Side-chain changes in a minibinder modelled against a bacterial response regulator

The starting design is a 64-residue minibinder that lays its first strand alongside a strand of the target, a response regulator from a Planctomycetota bacterium. Every structure and outcome described here is a computed prediction; none is measured.

Target sequence: MSDSSTQTRSFTILLVEDSPVQQALTRRALEDSSLDADLHVVEDGVSALQYLNREGEFADEGASPRPDIILLDLNMPRMDGHEFLDRLKSNEKLAQIPVTVLTTSTADSDVTASYARGANAFVTKPAEYDKFVDLLNALGQFWAHFVKTPPATSN

Starting design: EEEEEDRKPVATTMFFVKDDEEFRMIKTRIGAKLEELGEDFAFYRESENILKLVLYDDEEEEEQ

This is the structural model for those sequences.
Amino acid sequence: MSDSSTQTRSFTILLVEDSPVQQALTRRALEDSSLDADLHVVEDGVSALQYLNREGEFADEGASPRPDIILLDLNMPRMDGHEFLDRLKSNEKLAQIPVTVLTTSTADSDVTASYARGANAFVTKPAEYDKFVDLLNALGQFWAHFVKTPPATSN
Amino acid sequence: EEEEEDRKPVATTMFFVKDDEEFRMIKTRIGAKLEELGEDFAFYRESENILKLVLYDDEEEEEQ
């Protein structure tokens, strides 16, 4: 059965965030931005790995499209965001997915650890919503650099 | 030209860049977008591989 439903690839984001309030805020900010993004949300690093490995409830590709960008909050109760980064970057197929840490942390140790573990950016979430929207718009310019060079399926 | 201490930082982003070409590209593209959006910002070279972006609170400008 040939798949003729393939459309222009949308900019897929996986948000790894345990706070329902922060999930809703980030979704709203992306919707208010100029980015054309397809947002998928998981609540912790364990669920994020299940999504990326297409396991359990994420086994269907329609429920778990491969993200172009991962937005990662470090303040998660079950799996340390740094542990998630280590697991992600140790998998050759997943290591190429750019990671933007998006967190309330301002700790220098978190910045250093994120850099050492292969994150591409570290963002301290602004408290003001309009700043968050504008920051997401600016980050889209950064993300577009990585997303616009997908591997060709032929050569 | 050193008169930006009045402004309160409200957001910080560290871009982890691999070389000067990427540094320049990110600074130019993100700066252009932030200018278009009317944001008050600055870039700093935090280290060889880290470009720091600071956004400032523009509510204080409205009061003046």
């Amino acid at each position: 059965m040939s798949d003729s439903s393939t459309q222009t690839r949308s900019f897929t984001i996986l948000l790894v965030e345990d706070s329902p309030v922060q999930q809703a805020l980030t979704r709203r900010a992306l919707e208010d931005s100029s980015l054309d993004a397809d947002l998928h949300v998981v609540e912790d690093g364990v669920s994020a790995l299940q999504y990326l490995n297409r396991e359990g409830e994420f086994a269907d590709e329609g429920a778990s499209p491969r993200p172009d960008i991962i937005l990662l909050d470090l303040n998660m109760p079950r799996m340390d965001g740094h542990e998630f980064l280590d697991r992600l970057k140790s998998n050759e197929k997943l290591a190429q997915i750019p990671v933007t840490v998006l967190t309330t942390s301002t700790a220098d140790s978190d910045v250093t650890a994120s850099y050492a573990r292969g994150a591409n950016a570290f963002v301290t979430k602004p408290a003001e919503y309009d700043k968050f929207v504008d920051l997401l718009n600016a980050l889209g310019q950064f993300w577009a650099h990585f997303v616009k060079t997908p591997p060709a399926t032929s050569n | 030209e050193e008169e930006e201490e009045d402004r309160k930082p409200v957001a910080t982003t560290m871009f982890f860049v691999k070389d000067d070409e990427e540094f320049r590209m990110i600074k130019t593209r993100i700066g252009a977008k932030l200018e278009e959006l009317g944001e008050d910002f600055a870039f700093y070279r935090e280290s060889e591989n880290i470009l720091k972006l600071v956004l400032y609170d523009d509510e204080e400008e409205e009061e003046q």

Binder residues T12, M14 and F16 form backbone hydrogen bonds with target residues T124, F122 and N120, while the binder's first helix rests against the target's helical surface from D134 to F146. Below, mutated positions always belong to the binder and their contact partners to the target. Each candidate is built from the working design, the best so far, and replaces it only if predicted to be better.

The first candidate is L37N+E39M. Helix residue L37 leans on D134, and loop residue E39 forms a salt bridge with K131 while lying near the like-charged D134. This binder is predicted to underperform the working design. N37 makes no lasting contact and M39 touches only D134, so lost packing, the lost charge pair, or both may be responsible.

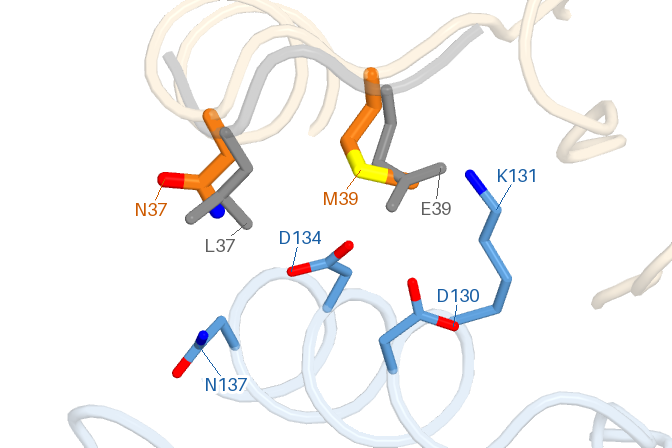
L37N+E39M near target D130, K131, D134 and N137, with old side chains gray, new ones orange and target residues blue. Only one of the repeated predictions is pictured each time, with dashes for its possible hydrogen bonds; the text counts only contacts that most of the models share.

In A11V+E59H, strand residue A11 rests against P126, and loop residue E59 has no regular partner. The pair is predicted to be neutral for binding. V11 still meets P126 and H59 stays free, suggesting room for a slightly larger side chain at position 11. The binder's D58 loses its salt bridge with K131 at no apparent cost.

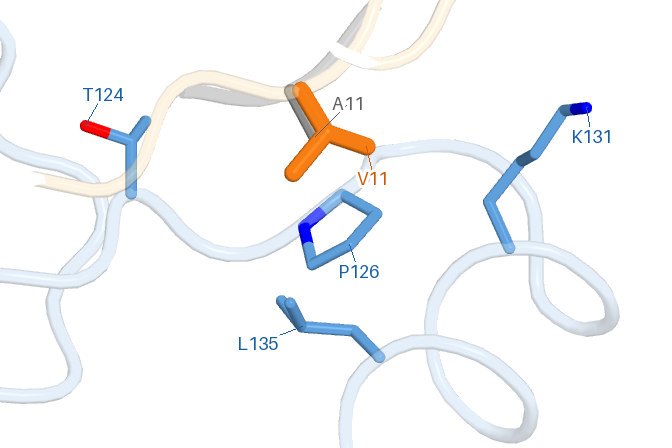
A11V beside target T124, P126, K131 and L135.

M14Y+E35R changes a strand residue that bonds to F122 through its backbone and a helix residue with no consistent contact. The variant is predicted to bind more tightly, and it becomes the working design. Y14 keeps the backbone bond and adds packing against V111 and F122, while the binder's I30 gains contact with F142. R35 finds no partner, so an aromatic ring covering a nonpolar patch is the likelier explanation, though neither mutation is tested alone.

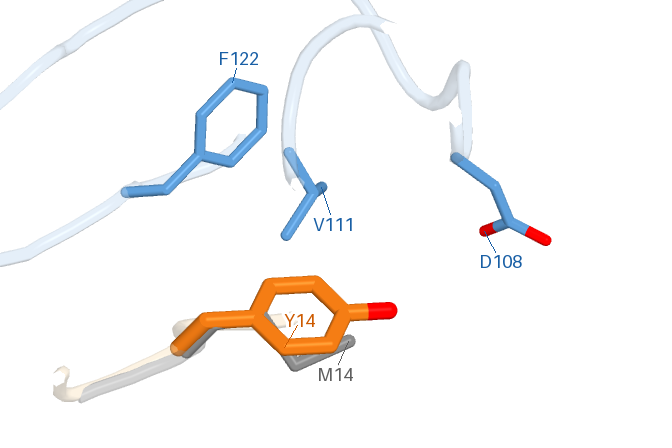
M14Y with target D108, V111 and F122.

A11R+L53I replaces the alanine against P126 and a third-strand leucine that grazes L135. The variant shows greatly reduced predicted binding, and no reliable arrangement of the complex emerges. A long, charged arginine may not fit beside P126, although the branched isoleucine could also disturb the binder's sheet.

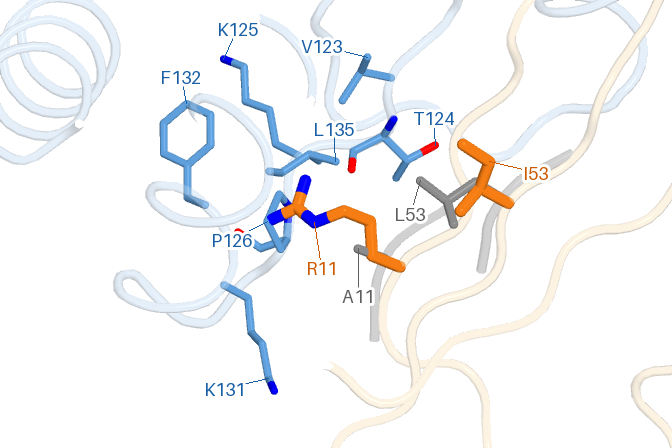
A11R+L53I laid onto the earlier design's pose, near target V123 to P126, K131, F132 and L135.

In F15Y+K18L, F15 nestles against L139 and F142, whereas K18 sits in a loop without a lasting contact. Prediction places the candidate far below the working design, with its position on the target uncertain. Tyrosine's hydroxyl would plausibly be costly to bury among nonpolar residues, but a contribution from K18L cannot be excluded.

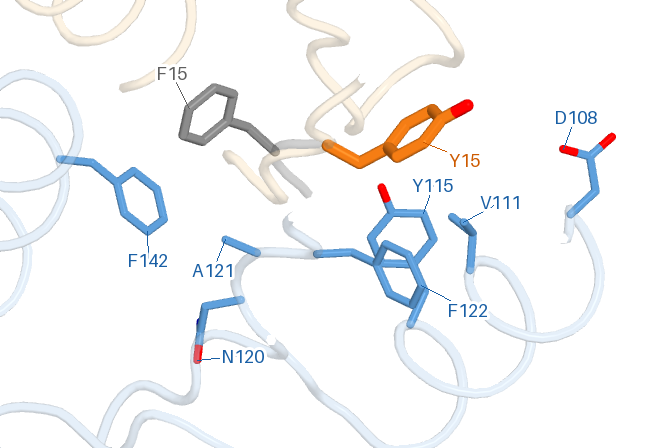
F15Y with target D108, V111, Y115, N120, A121, F122 and F142.

F15W+D57E alters the same phenylalanine, along with a loop aspartate near the like-charged E128. Modelled with the target, the variant is seemingly a weaker binder. W15 still reaches L139 and F142, and E57 remains near E128, but the binder's F16 loses contact with S114. The larger ring may shift the strand in a site better matched to phenylalanine.

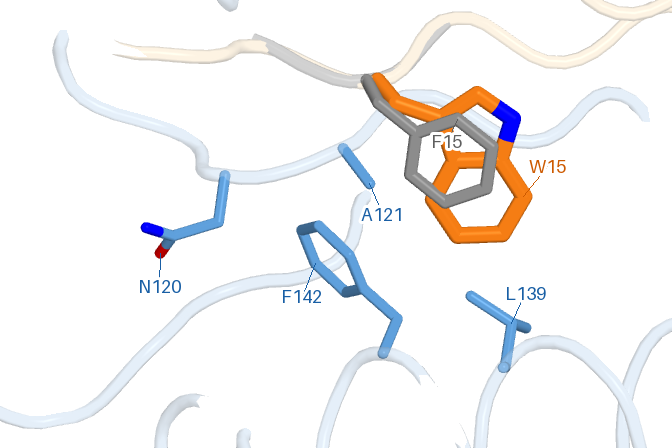
F15W against target N120, A121, L139 and F142.

T13R+E22N replaces a strand threonine touching V123 and a helix glutamate touching F146. This binder is predicted to underperform the working design by a wide margin, and it adopts no dependable binding position. Arginine would bring bulk and charge to a nonpolar spot, which may explain the result, though losing the glutamate could matter too.

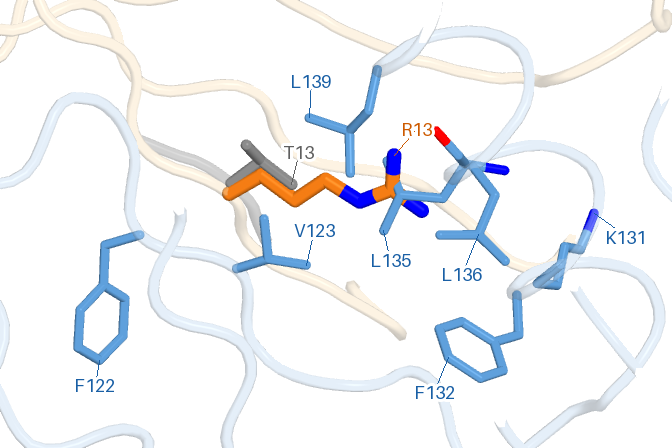
T13R laid onto the earlier design's pose, near target F122, V123, L135 and L139.

I26A+I30V shortens two helix residues, both in contact with F142 and the latter also with A138. The pair is predicted to be beneficial for binding and is carried into the working design. A26 still touches F142, and V30 keeps only A138. Elsewhere, binder residues E22, M25 and L55 gain packing with H145, F142 and L135, respectively. Smaller side chains may let the helix settle closer, although their separate effects are unknown.

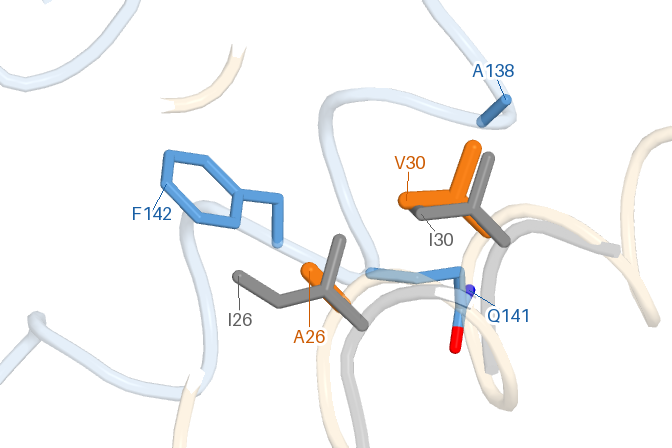
I26A+I30V facing target A138, Q141 and F142.

S47A+E61D alters a second-strand residue and a tail residue, neither regularly touching the target. The variant is expected to bind about as tightly as the working design. Both new side chains stay clear of the interface, which probably explains this, and the loss of contact between the binder's V30 and A138 carries no evident penalty.

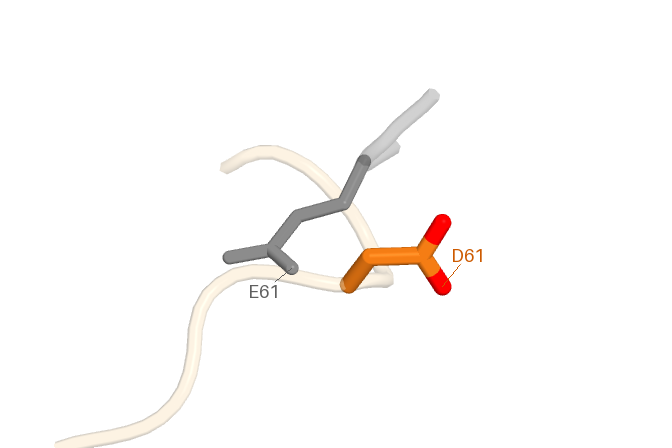
E61D, with no target residue close enough to be drawn.

F15H+L34D replaces the ring against L139 and F142 and a helix leucine against A138. The variant shows sharply reduced predicted binding, with no trustworthy placement on the target. Both mutations put polar groups where nonpolar surfaces meet, and either could be responsible.

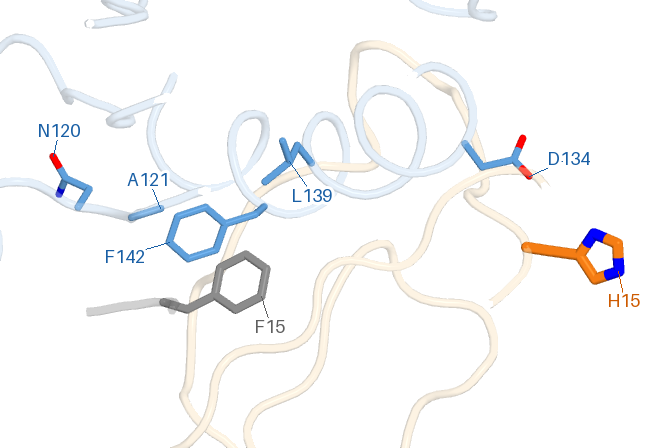
F15H laid onto the earlier design's pose, near target N120, A121, D134, L139 and F142.

In F16V+R29M, F16 fills a broad pocket formed by V111, S114, Y115 and A119 through F122, while helix residue R29 only brushes Q141, A144 and H145. Prediction places this candidate below the working design. V16 keeps its backbone bond but touches only Y115 and N120. M29 settles against Q141 and H145, yet binder residues M25, V30 and L55 lose contacts. Valine is probably too small for the pocket.

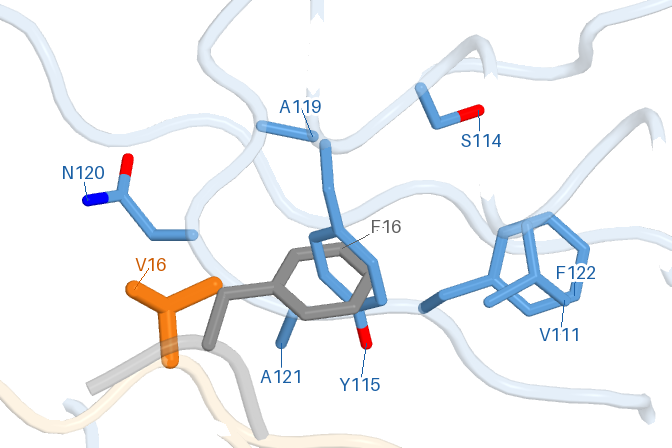
F16V amid target V111, S114, Y115 and A119 to F122.

V10E+L37R changes a strand valine lying against K131 and the leucine on D134. Modelled with the target, the variant is seemingly a much weaker binder. Yet both contacts persist, E10 adds a hydrogen bond to the A127 backbone, and R37 forms a salt bridge with D134. These contacts do not explain the decline; one possibility is that stripping water from the charged groups costs more than the new bonds return.

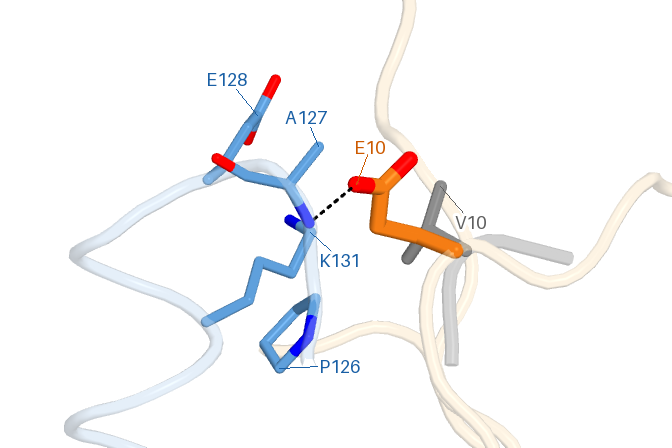
V10E near target P126, A127, E128 and K131.

A11S+E61D combines a change against P126 with one in the unengaged tail. This binder is predicted to perform like the working design. S11 keeps P126 and hydrogen-bonds to the T124 backbone, while the binder's V10 loses K131 and its L55 moves from L135 to K131. D61 stays free. Serine appears small enough to fit, but its bond brings no net gain.

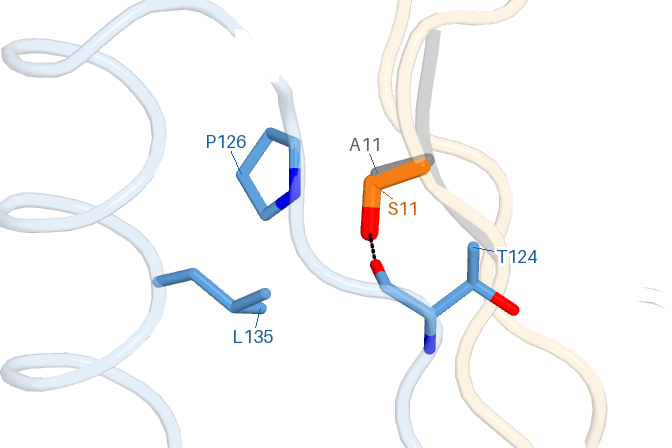
A11S beside target T124, P126 and L135.

A42E+E62L changes second-strand and tail positions that lack lasting contacts. The pair is predicted to be neutral for binding. Neither new residue engages the target, so their chemistry probably matters little, although the binder's L55 slips away from L135.

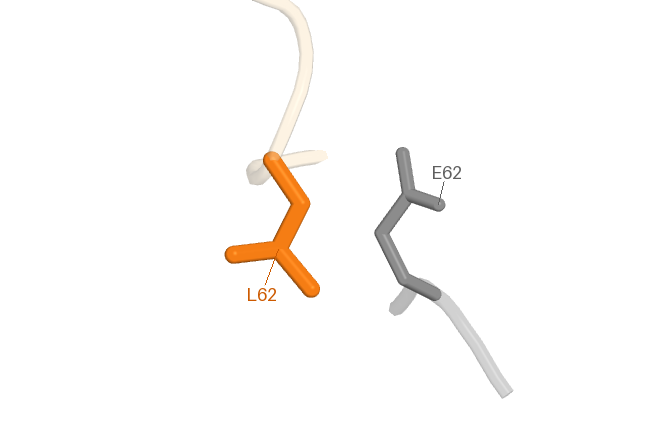
E62L, with the old binder laid onto the new pose and no target residue close enough to be drawn.

A11S+E62L again pairs the position against P126 with a free tail position. The variant is predicted to bind about as tightly as the working design. S11 repeats its bond to T124, the same shifts occur at the binder's V10 and L55, and L62 stays unengaged, supporting the view that serine is simply tolerated.

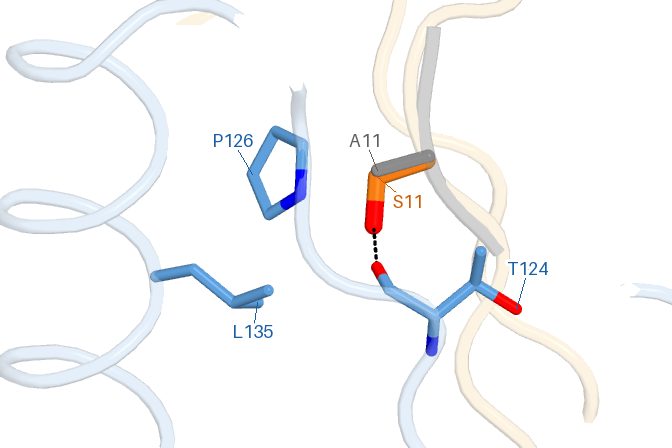
A11S with target T124, P126 and L135.

In F15H+E22A, F15 contacts L139 and F142, while E22 now lies against H145 and F146 and hydrogen-bonds to H145. The variant shows greatly reduced predicted binding. H15 retains only F142, A22 has no stable partner, and the binder's V30 loses A138. Poorer nonpolar packing at position 15 and the loss of the helix's hydrogen bond may both contribute.

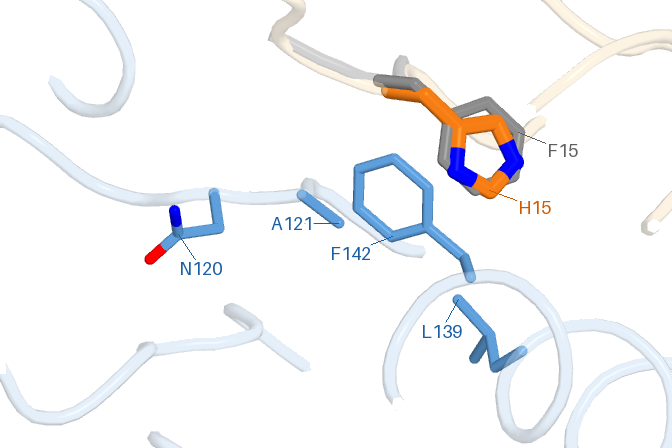
F15H against target N120, A121, L139 and F142.

The best design overall carries M14Y+E35R+I26A+I30V. It is predicted to bind better than the start, and its interface is modelled with confidence.

Final design: EEEEEDRKPVATTYFFVKDDEEFRMAKTRVGAKLRELGEDFAFYRESENILKLVLYDDEEEEEQ

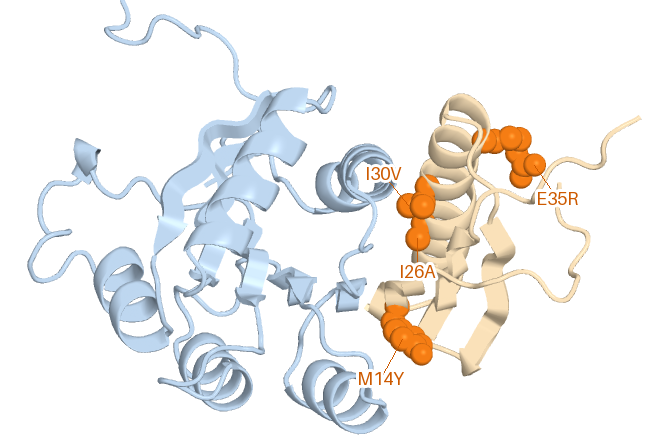
The final complex, with the target pale blue, the binder pale orange and side chains that differ from the start as orange spheres.

Against this target, the predictions favor a binder strand that pairs with N120, F122 and T124 and presents well-fitted rings: tyrosine at 14 over V111 and F122, phenylalanine at 15 against L139 and F142, and phenylalanine at 16 in the pocket beside Y115. Every candidate replacing F15 fares worse. Position 11 accepts alanine, serine or valine. On the binder's helix, the predictions favor small nonpolar residues at 26 and 30, facing F142 and A138, and retaining leucines at 34 and 37. Glutamates at 22 and 39, partnering H145 and K131, also seem worth keeping.

The predictions disfavor shrinking F16 and introducing charge at binder positions 10, 11, 13, 34 and 37, even where new polar bonds form, while the tail appears tolerant. Because every candidate carries paired mutations, each preference at a single position remains an inference.